# Mutating a minibinder against a TonB C-terminal domain

The target was a TonB C-terminal domain-containing protein from Xanthomonadaceae.

Target sequence: MAVPIEDLDPVYPQGAALQGMMQLCVAFVVTTEGTVTDIAIDRQGQDCADPDAVTMAPFETAVVAALQRWRYFGAAVYTFPDGIDPDADPRCEGLDVRVDPVPIRLRYVFTFSSERGGRVSRTQASSER

Starting binder: QLSVKLDGNFISFLFRLKNGKEEKATVPIDTVDIVRIEYDEERNLLKIYRKNGDVQIIKAIER

In silico complex, binder last:
Amino acid sequence: MAVPIEDLDPVYPQGAALQGMMQLCVAFVVTTEGTVTDIAIDRQGQDCADPDAVTMAPFETAVVAALQRWRYFGAAVYTFPDGIDPDADPRCEGLDVRVDPVPIRLRYVFTFSSERGGRVSRTQASSER
Amino acid sequence: QLSVKLDGNFISFLFRLKNGKEEKATVPIDTVDIVRIEYDEERNLLKIYRKNGDVQIIKAIER
């Protein structure tokens, strides 16, 4: 859906006082120009809670710094009028296809682990069951 | 497996990819007169079918 051009993970903050693991949820908007805006960190979600805001601060800084460097291809809504088969045009390049660029809001979860000097991984949105 | 929420002027969706990753996204789009929403797993894209016969696809503008 959204296609990254550059999306390097956050750098694990040097000297952070984390013991074990922490998950940090972030939402952001990919603009029609492919830049990241409206970064929102969720400190209070059940799966993203951290017991100590002071411990979280350097990780939040690392996430914001990374996302500010991210770049995507901009997204669009492609409209195929009645009688035009989208499956016959998989790249959406037909002359009758209307293209409307749109922003997309995305949500990732970053997992920070103190293991082996610090590790970072990400998932896009946690599943709910 | 697709979860979809319609909110007037937005579609929010969550789906699981074959590699175990999940994708959650919110897109500003008119939610009136939508008949059906499909996820095309092979192309990793969403199809929105409208009452007037239009079909919409949301994807990146790649060059």
């Amino acid at each position: 859906m959204a296609v990254p051009i550059e999306d390097l993970d956050p750098v694990y903050p040097q000297g952070a006082a984390l013991q074990g693991m922490m998950q940090l949820c972030v939402a952001f908007v990919v603009t029609t120009e492919g830049t990241v805006t409206d970064i929102a960190i969720d400190r209070q979600g059940q799966d993203c809670a951290d017991p100590d805001a002071v411990t979280m601060a350097p990780f939040e800084t690392a996430v914001v710094a990374a996302l500010q460097r991210w770049r995507y291809f901009g997204a669009a809504v492609y409209t195929f009028p009645d009688g035009i088969d989208p499956d016959a045009d998989p790249r959406c390049e037909g002359l009758d296809v209307r293209v409307d660029p749109v922003p997309i809001r995305l949500r990732y979860v970053f997992t920070f682990s103190s293991e082996r000097g610090g590790r970072v991984s990400r998932t896009q949105a946690s599943s709910e069951r | 497996q697709l979860s979809v929420k319609l909110d007037g002027n937005f579609i929010s969706f969550l789906f699981r990819l074959k590699n175990g990753k999940e994708e959650k996204a919110t897109v500003p789009i008119d939610t009136v007169d939508i008949v059906r929403i499909e996820y095309d797993e092979e192309r990793n894209l969403l199809k929105i079918y409208r009452k007037n016969g239009d079909v919409q696809i949301i994807k990146a503008i790649e060059r």

All structures and binding effects here, however plausible, were computed rather than measured.

## The paired strands and their neighbours

The first mutant, p.Leu46Met, changed a leucine in binder strand 5 that only grazed target Met1. It was predicted to be harmless, and the methionine was equally peripheral. The starting design remained the reference, the design to beat, since only predicted improvements were carried forward.

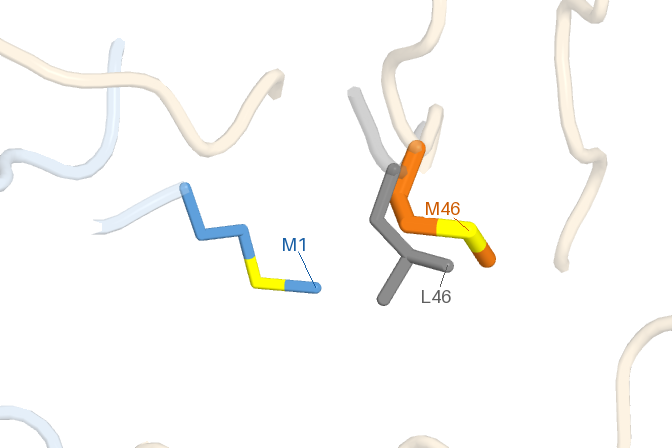
The p.Leu46Met site beside target Met1, with the old side chain gray, the new one orange and the target blue. Here and below, any dashes link polar atoms that lie close in one sampled model; some don't hold up in repeat predictions, and the text doesn't count them.

In p.Phe13Thr/p.Ile57Pro, the original phenylalanine touched target Met1, while the isoleucine, in strand 6, made a backbone hydrogen bond to target Tyr78 and leaned on Phe80. This mutant was predicted to bind far worse and could not be placed reliably. Proline lacks an amide hydrogen and probably disrupted the strand pairing, though losing the aromatic ring may also have mattered.

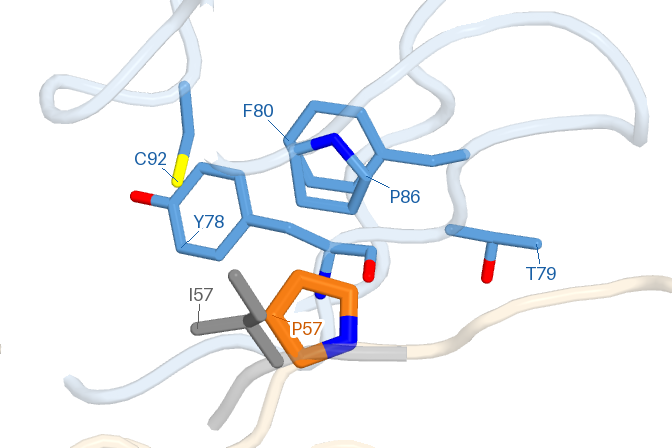
The p.Ile57Pro mutation, overlaid on the earlier pose, near target Tyr78 and Phe80.

Next, p.Pro28Tyr/p.Lys59Ile replaced a proline lying against target Val102 and Pro103, and a lysine that paired with target Ala76 and touched Tyr78 and Cys92. A weaker binder was expected. Binder Tyr28 found no stable partner, and Ile59 kept the lysine's contacts except for target Cys92. Either loss of packing could have been responsible.

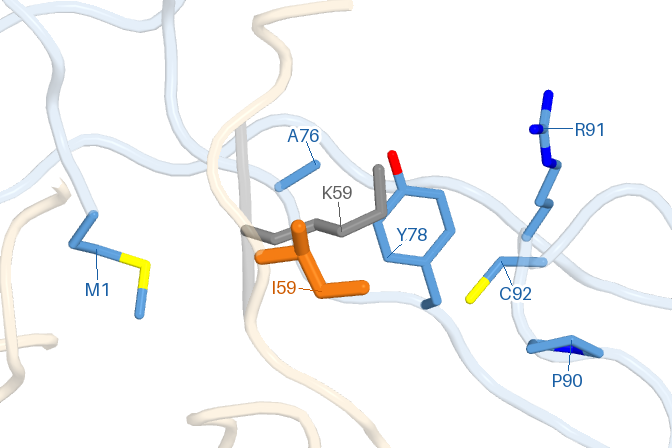
The p.Lys59Ile site with target Ala76, Tyr78 and Cys92.

Lengthening a strand 6 acid that rested on target Thr79, p.Asp54Glu left predicted binding about the same. Glutamate preserved both the charge and the contact.

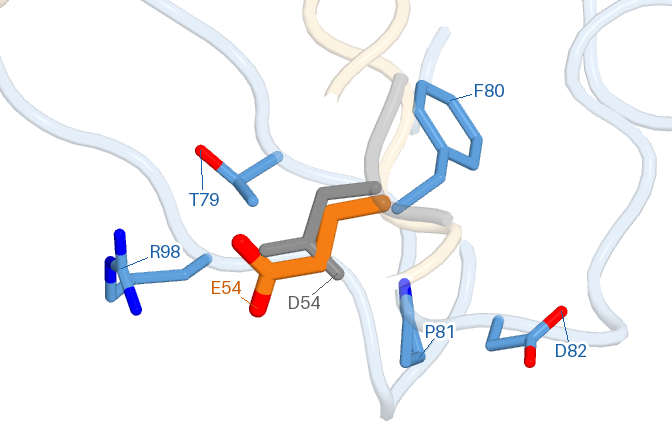
The p.Asp54Glu site near target Thr79 and Asp82.

The mutation p.Ile57Val trimmed the side chain against target Phe80 and was predicted to be harmless. Valine kept that contact and the backbone bond to target Tyr78, and also met Cys92. Being β-branched like isoleucine, it presumably suited the strand equally well.

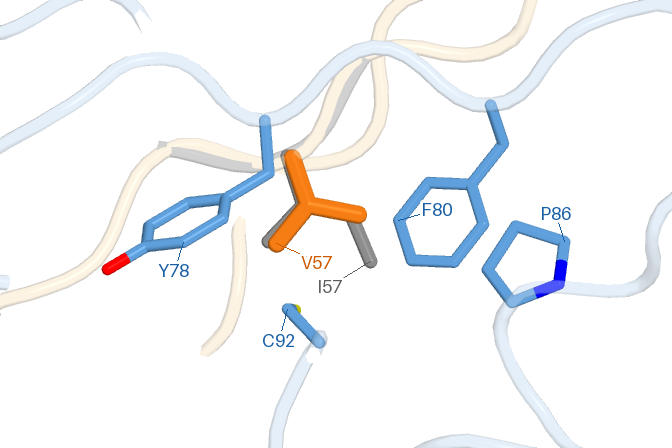
The p.Ile57Val site among target Tyr78, Phe80 and Cys92.

With p.Val27Asn/p.Asn44Leu, the residues replaced were a strand 3 valine against target Val102 and Ile104 and an asparagine skimming target Met1. The pair was predicted to be harmful. Binder Asn27 retained only target Ile104, and binder Leu44 stayed marginal. A polar amide probably suited that hydrophobic patch poorly, but neither mutation was tested alone.

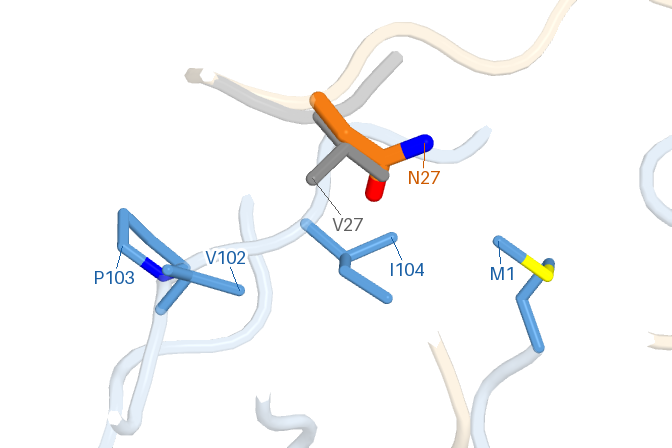
The p.Val27Asn site facing target Val102, Pro103 and Ile104.

## The binder's tail and the interface rim

In the tail, p.Glu62Val replaced a glutamate lying on target Phe73. Predicted binding hardly moved. Valine touched the same ring, suggesting that the charge was dispensable.

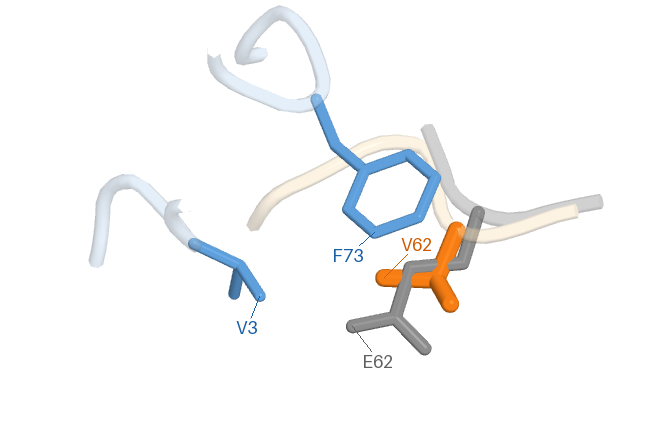
The p.Glu62Val site with target Val3 and Phe73.

The mutant p.Glu22Gln/p.Val27Ile altered a glutamate loosely adjoining target Gln124, Ser126 and Ser127, plus the valine on target Val102 and Ile104. It was expected to bind about as well as the reference. Binder Gln22 remained peripheral, and Ile27 held both of the valine's partners, consistent with a preference for hydrophobic side chains there.

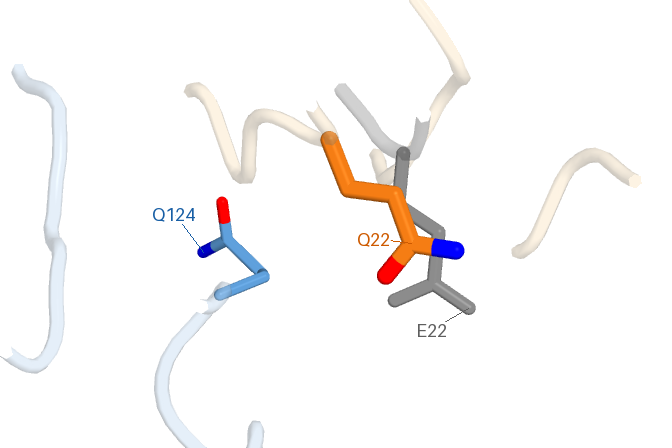
The p.Glu22Gln site near target Gln124, with the old binder overlaid on the new pose.

In p.Gly53Glu/p.Arg63His, the glycine had only brushed target Phe80, Pro81 and Asp82, and the arginine target Phe73. The predicted effect was neutral. Binder His63 stayed marginal, while Glu53 came against the like-charged target Asp82, a repulsion that solvent may have softened.

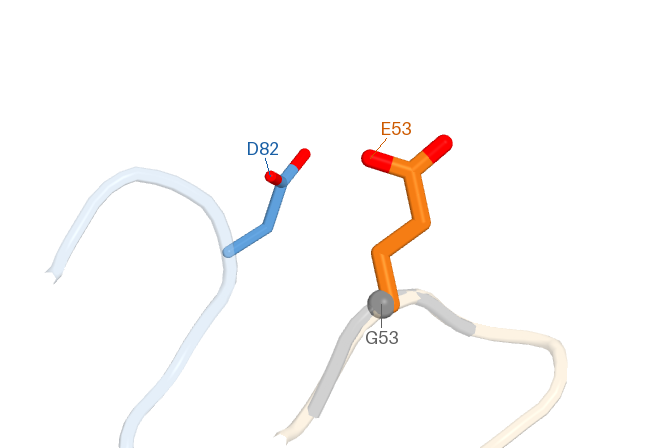
The p.Gly53Glu site beside target Asp82.

The pair p.Lys24Glu/p.Ile57Val reversed a positive charge close to target Arg107 and again shortened the isoleucine on target Phe80. Binding was predicted to be essentially unchanged. Binder Val57 kept the isoleucine's contacts, and Glu24 only grazed target Arg105, Leu106 and Arg107. Removing the repulsion was apparently not enough, and no salt bridge took its place.

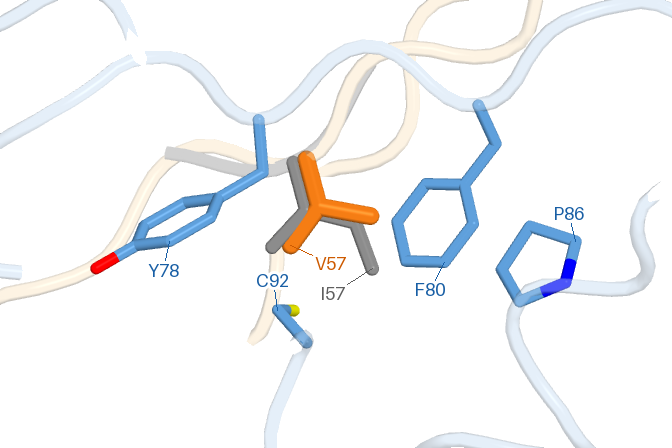
The p.Ile57Val site with target Tyr78, Phe80, Pro86 and Cys92.

Changing the acids on target Thr79 and Phe73 together, p.Asp54Glu/p.Glu62Met was predicted to be harmless. Each new side chain kept its predecessor's partner, in line with the earlier tolerance at both positions.

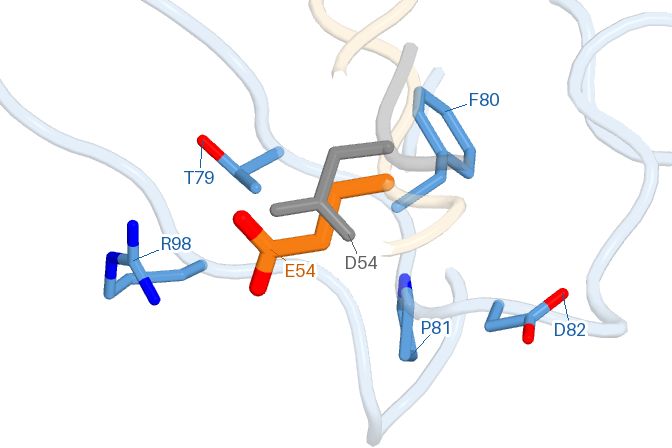
The p.Asp54Glu site alongside target Thr79 through Asp82.

## Strand 3 and the target's C-terminal stretch

The mutation p.Glu23Arg reversed the charge of a strand 3 residue resting on target Gln124. The mutant was predicted to bind better and became the reference. The arginine itself only skimmed target Gln124, Ala125 and Ser126. Elsewhere, binder Ala25 met target Ile104, binder Leu46 met target Met1, and binder Asp54 hydrogen-bonded to the backbone of target Asp82. Target Asp87 lost both an unfavorable approach by binder Asp40 and a salt bridge with binder Arg43. The gain may therefore have come from a small resettling of the interface, as the arginine's own contacts did not explain it.

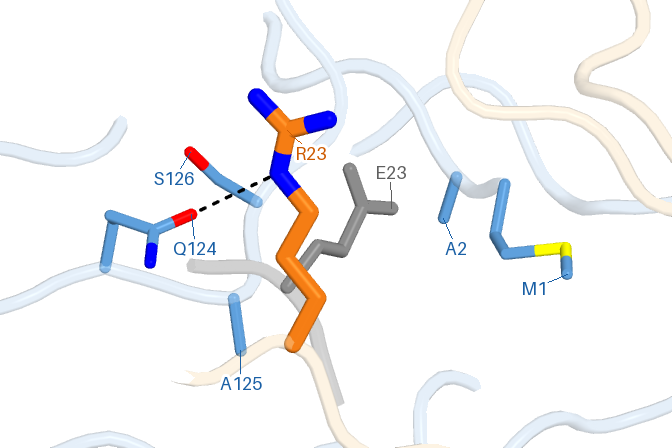
The p.Glu23Arg site near target Gln124, Ala125 and Ser126.

On that background, p.Lys24Val/p.Ile57Leu replaced the lysine near target Arg107 and the isoleucine now touching target Phe80 and Cys92. The pair was predicted to be helpful, and both mutations entered the reference. Binder Val24 lay along target Gln124, Ala125 and Ser126, with a backbone hydrogen bond to Gln124. Binder Leu57 kept target Tyr78 and Phe80 but not Cys92, and binder Asn44 gained a hydrogen bond to the backbone of target Met1. Valine removed the repulsion and, unlike glutamate, added packing. That was a plausible source of the gain, though the leucine's share could not be separated.

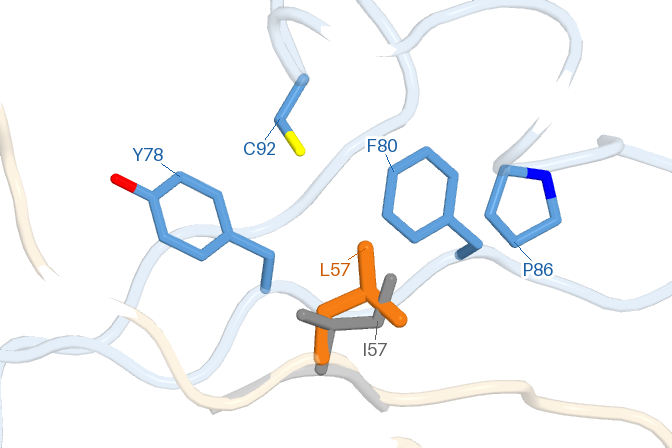
The p.Ile57Leu site among target Tyr78, Phe80 and Cys92.

## Around the target's N-terminus

In strand 2, p.Phe15Tyr added a hydroxyl to a ring that by now had no lasting target contact. The mutant was predicted to bind worse. Tyrosine had no stable partner either, and packing of binder Val24 against target Gln124 and of binder Ala60 against target Ala2 disappeared while other contacts formed. The cause remained unclear.

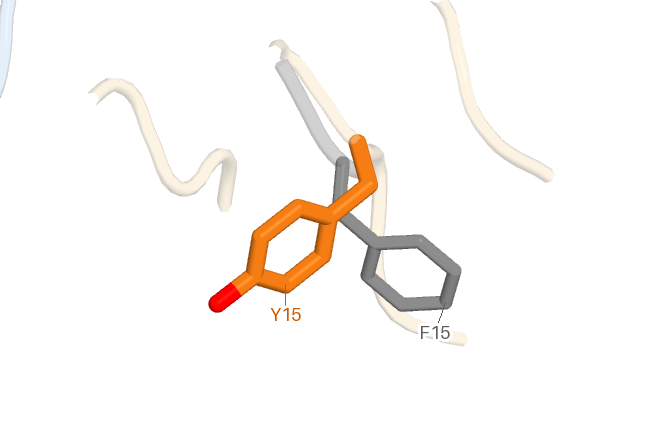
The p.Phe15Tyr site, with no target residue near enough to draw.

At the end of strand 6, p.Ala60Leu/p.Ile61Ser changed two adjacent residues. The alanine paired with the backbone of target Met1 and touched Ala2 and Val3; the isoleucine paired with target Gly74 and lay against Ala75, Ala76 and Pro101. A much weaker binder was expected, and no dependable complex emerged. Leucine may have been too bulky, serine may have given up needed hydrophobic contact, or both.

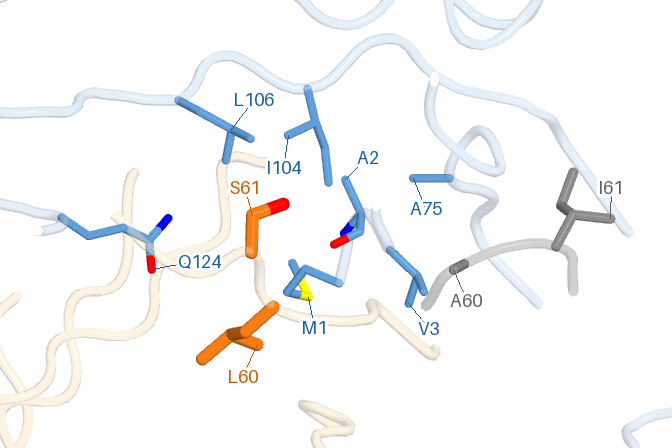
The p.Ala60Leu/p.Ile61Ser mutations, overlaid on the earlier pose, near target Met1, Ala2, Val3 and Ala75.

The mutant p.Phe15Tyr/p.Asn44Asp revisited the contact-free ring and also replaced the asparagine hydrogen-bonded to the backbone of target Met1. Predicted binding was level with the reference. Binder Tyr15 remained out of contact, Asp44 merely brushed target Met1, and binder Arg43 regained its salt bridge with target Asp87. That bridge may have compensated, or the tyrosine's penalty may not have been robust.

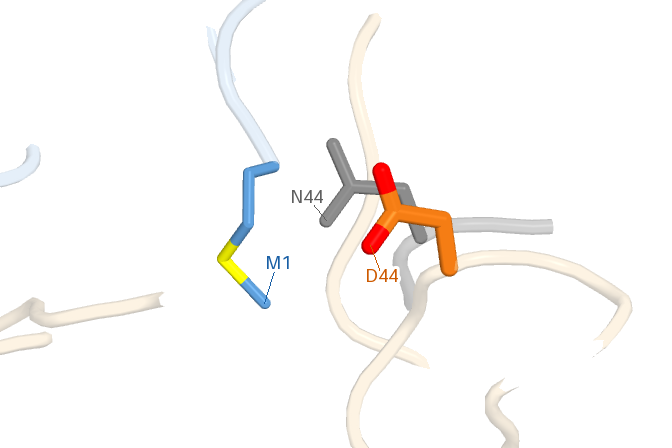
The p.Asn44Asp site beside target Met1.

In strand 5, p.Leu45Phe enlarged a side chain that only skimmed target Met1. It was predicted to be harmless. The ring stayed just as peripheral, which probably explained the tolerance.

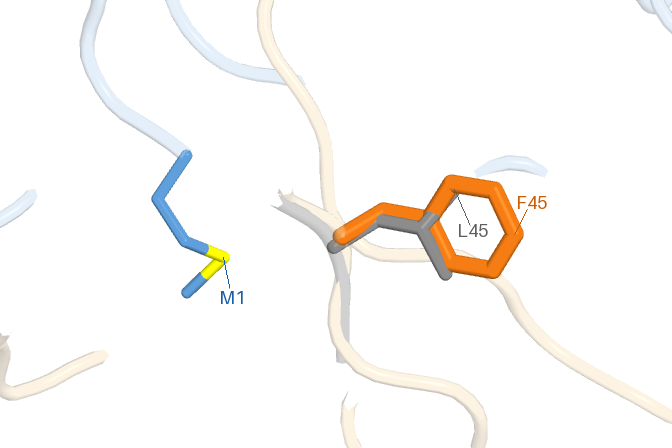
The p.Leu45Phe site near target Met1.

Back in the tail, p.Glu62Ala shortened a glutamate now only loosely adjoining target Val3 and Phe73. Little change in binding was expected. Alanine just grazed target Tyr78, again suggesting that this side chain contributed little.

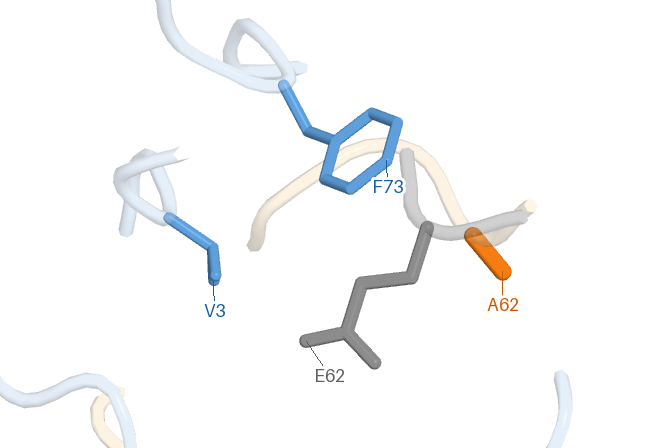
The p.Glu62Ala site with target Val3 and Phe73.

The mutation p.Ala25Tyr replaced a strand 3 alanine in light contact with target Ile104, Arg105 and Leu106. It was predicted to be very harmful. The tyrosine pressed against target Met1, Ile104 and Leu106, but binder Val24, Ala60 and Ile61 lost their packing against target Gln124, Ala2 and Pro101, respectively. The large ring probably wedged the surfaces apart.

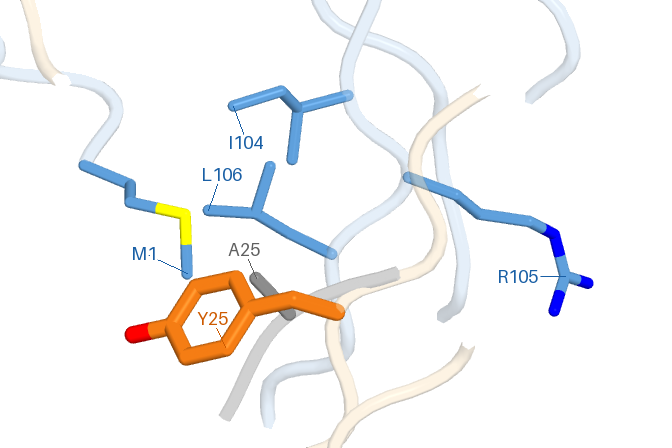
The p.Ala25Tyr site among target Met1, Ile104, Arg105 and Leu106.

## The whole interface

The best design carried p.Glu23Arg/p.Lys24Val/p.Ile57Leu. It was predicted to bind far better than the starting binder, with a confidently modelled interface.

Final binder: QLSVKLDGNFISFLFRLKNGKERVATVPIDTVDIVRIEYDEERNLLKIYRKNGDVQLIKAIER

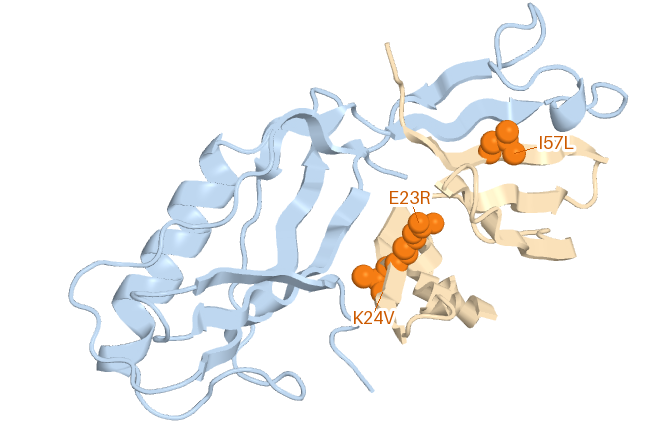
The final complex, with the target pale blue, the binder pale orange and the side chains that differ from the start as orange spheres.

The predictions favored a binder that paired backbones with the target in two places: binder Val55, Leu57, Lys59 and Ile61 with target Phe80, Tyr78, Ala76 and Gly74, and binder Thr26 with target Arg105. They favored an aliphatic side chain at binder position 57, against target Phe80, and valine or isoleucine at binder position 27, against target Ile104. Near the target's C-terminal stretch they preferred binder Arg23 and, tested alongside Leu57, Val24. Binder positions 45, 46, 53, 54, 62 and 63 tolerated the substitutions tried, without predicted gain.

The predictions argued against a bulky ring at binder position 25 and, less consistently, tyrosine at 15. On the evidence of double mutants only, they also favored keeping binder Phe13, Pro28, Lys59, a small residue at 60 and a hydrophobic one at 61, while avoiding a polar side chain at 27 and proline within the pairing stretch of strand 6.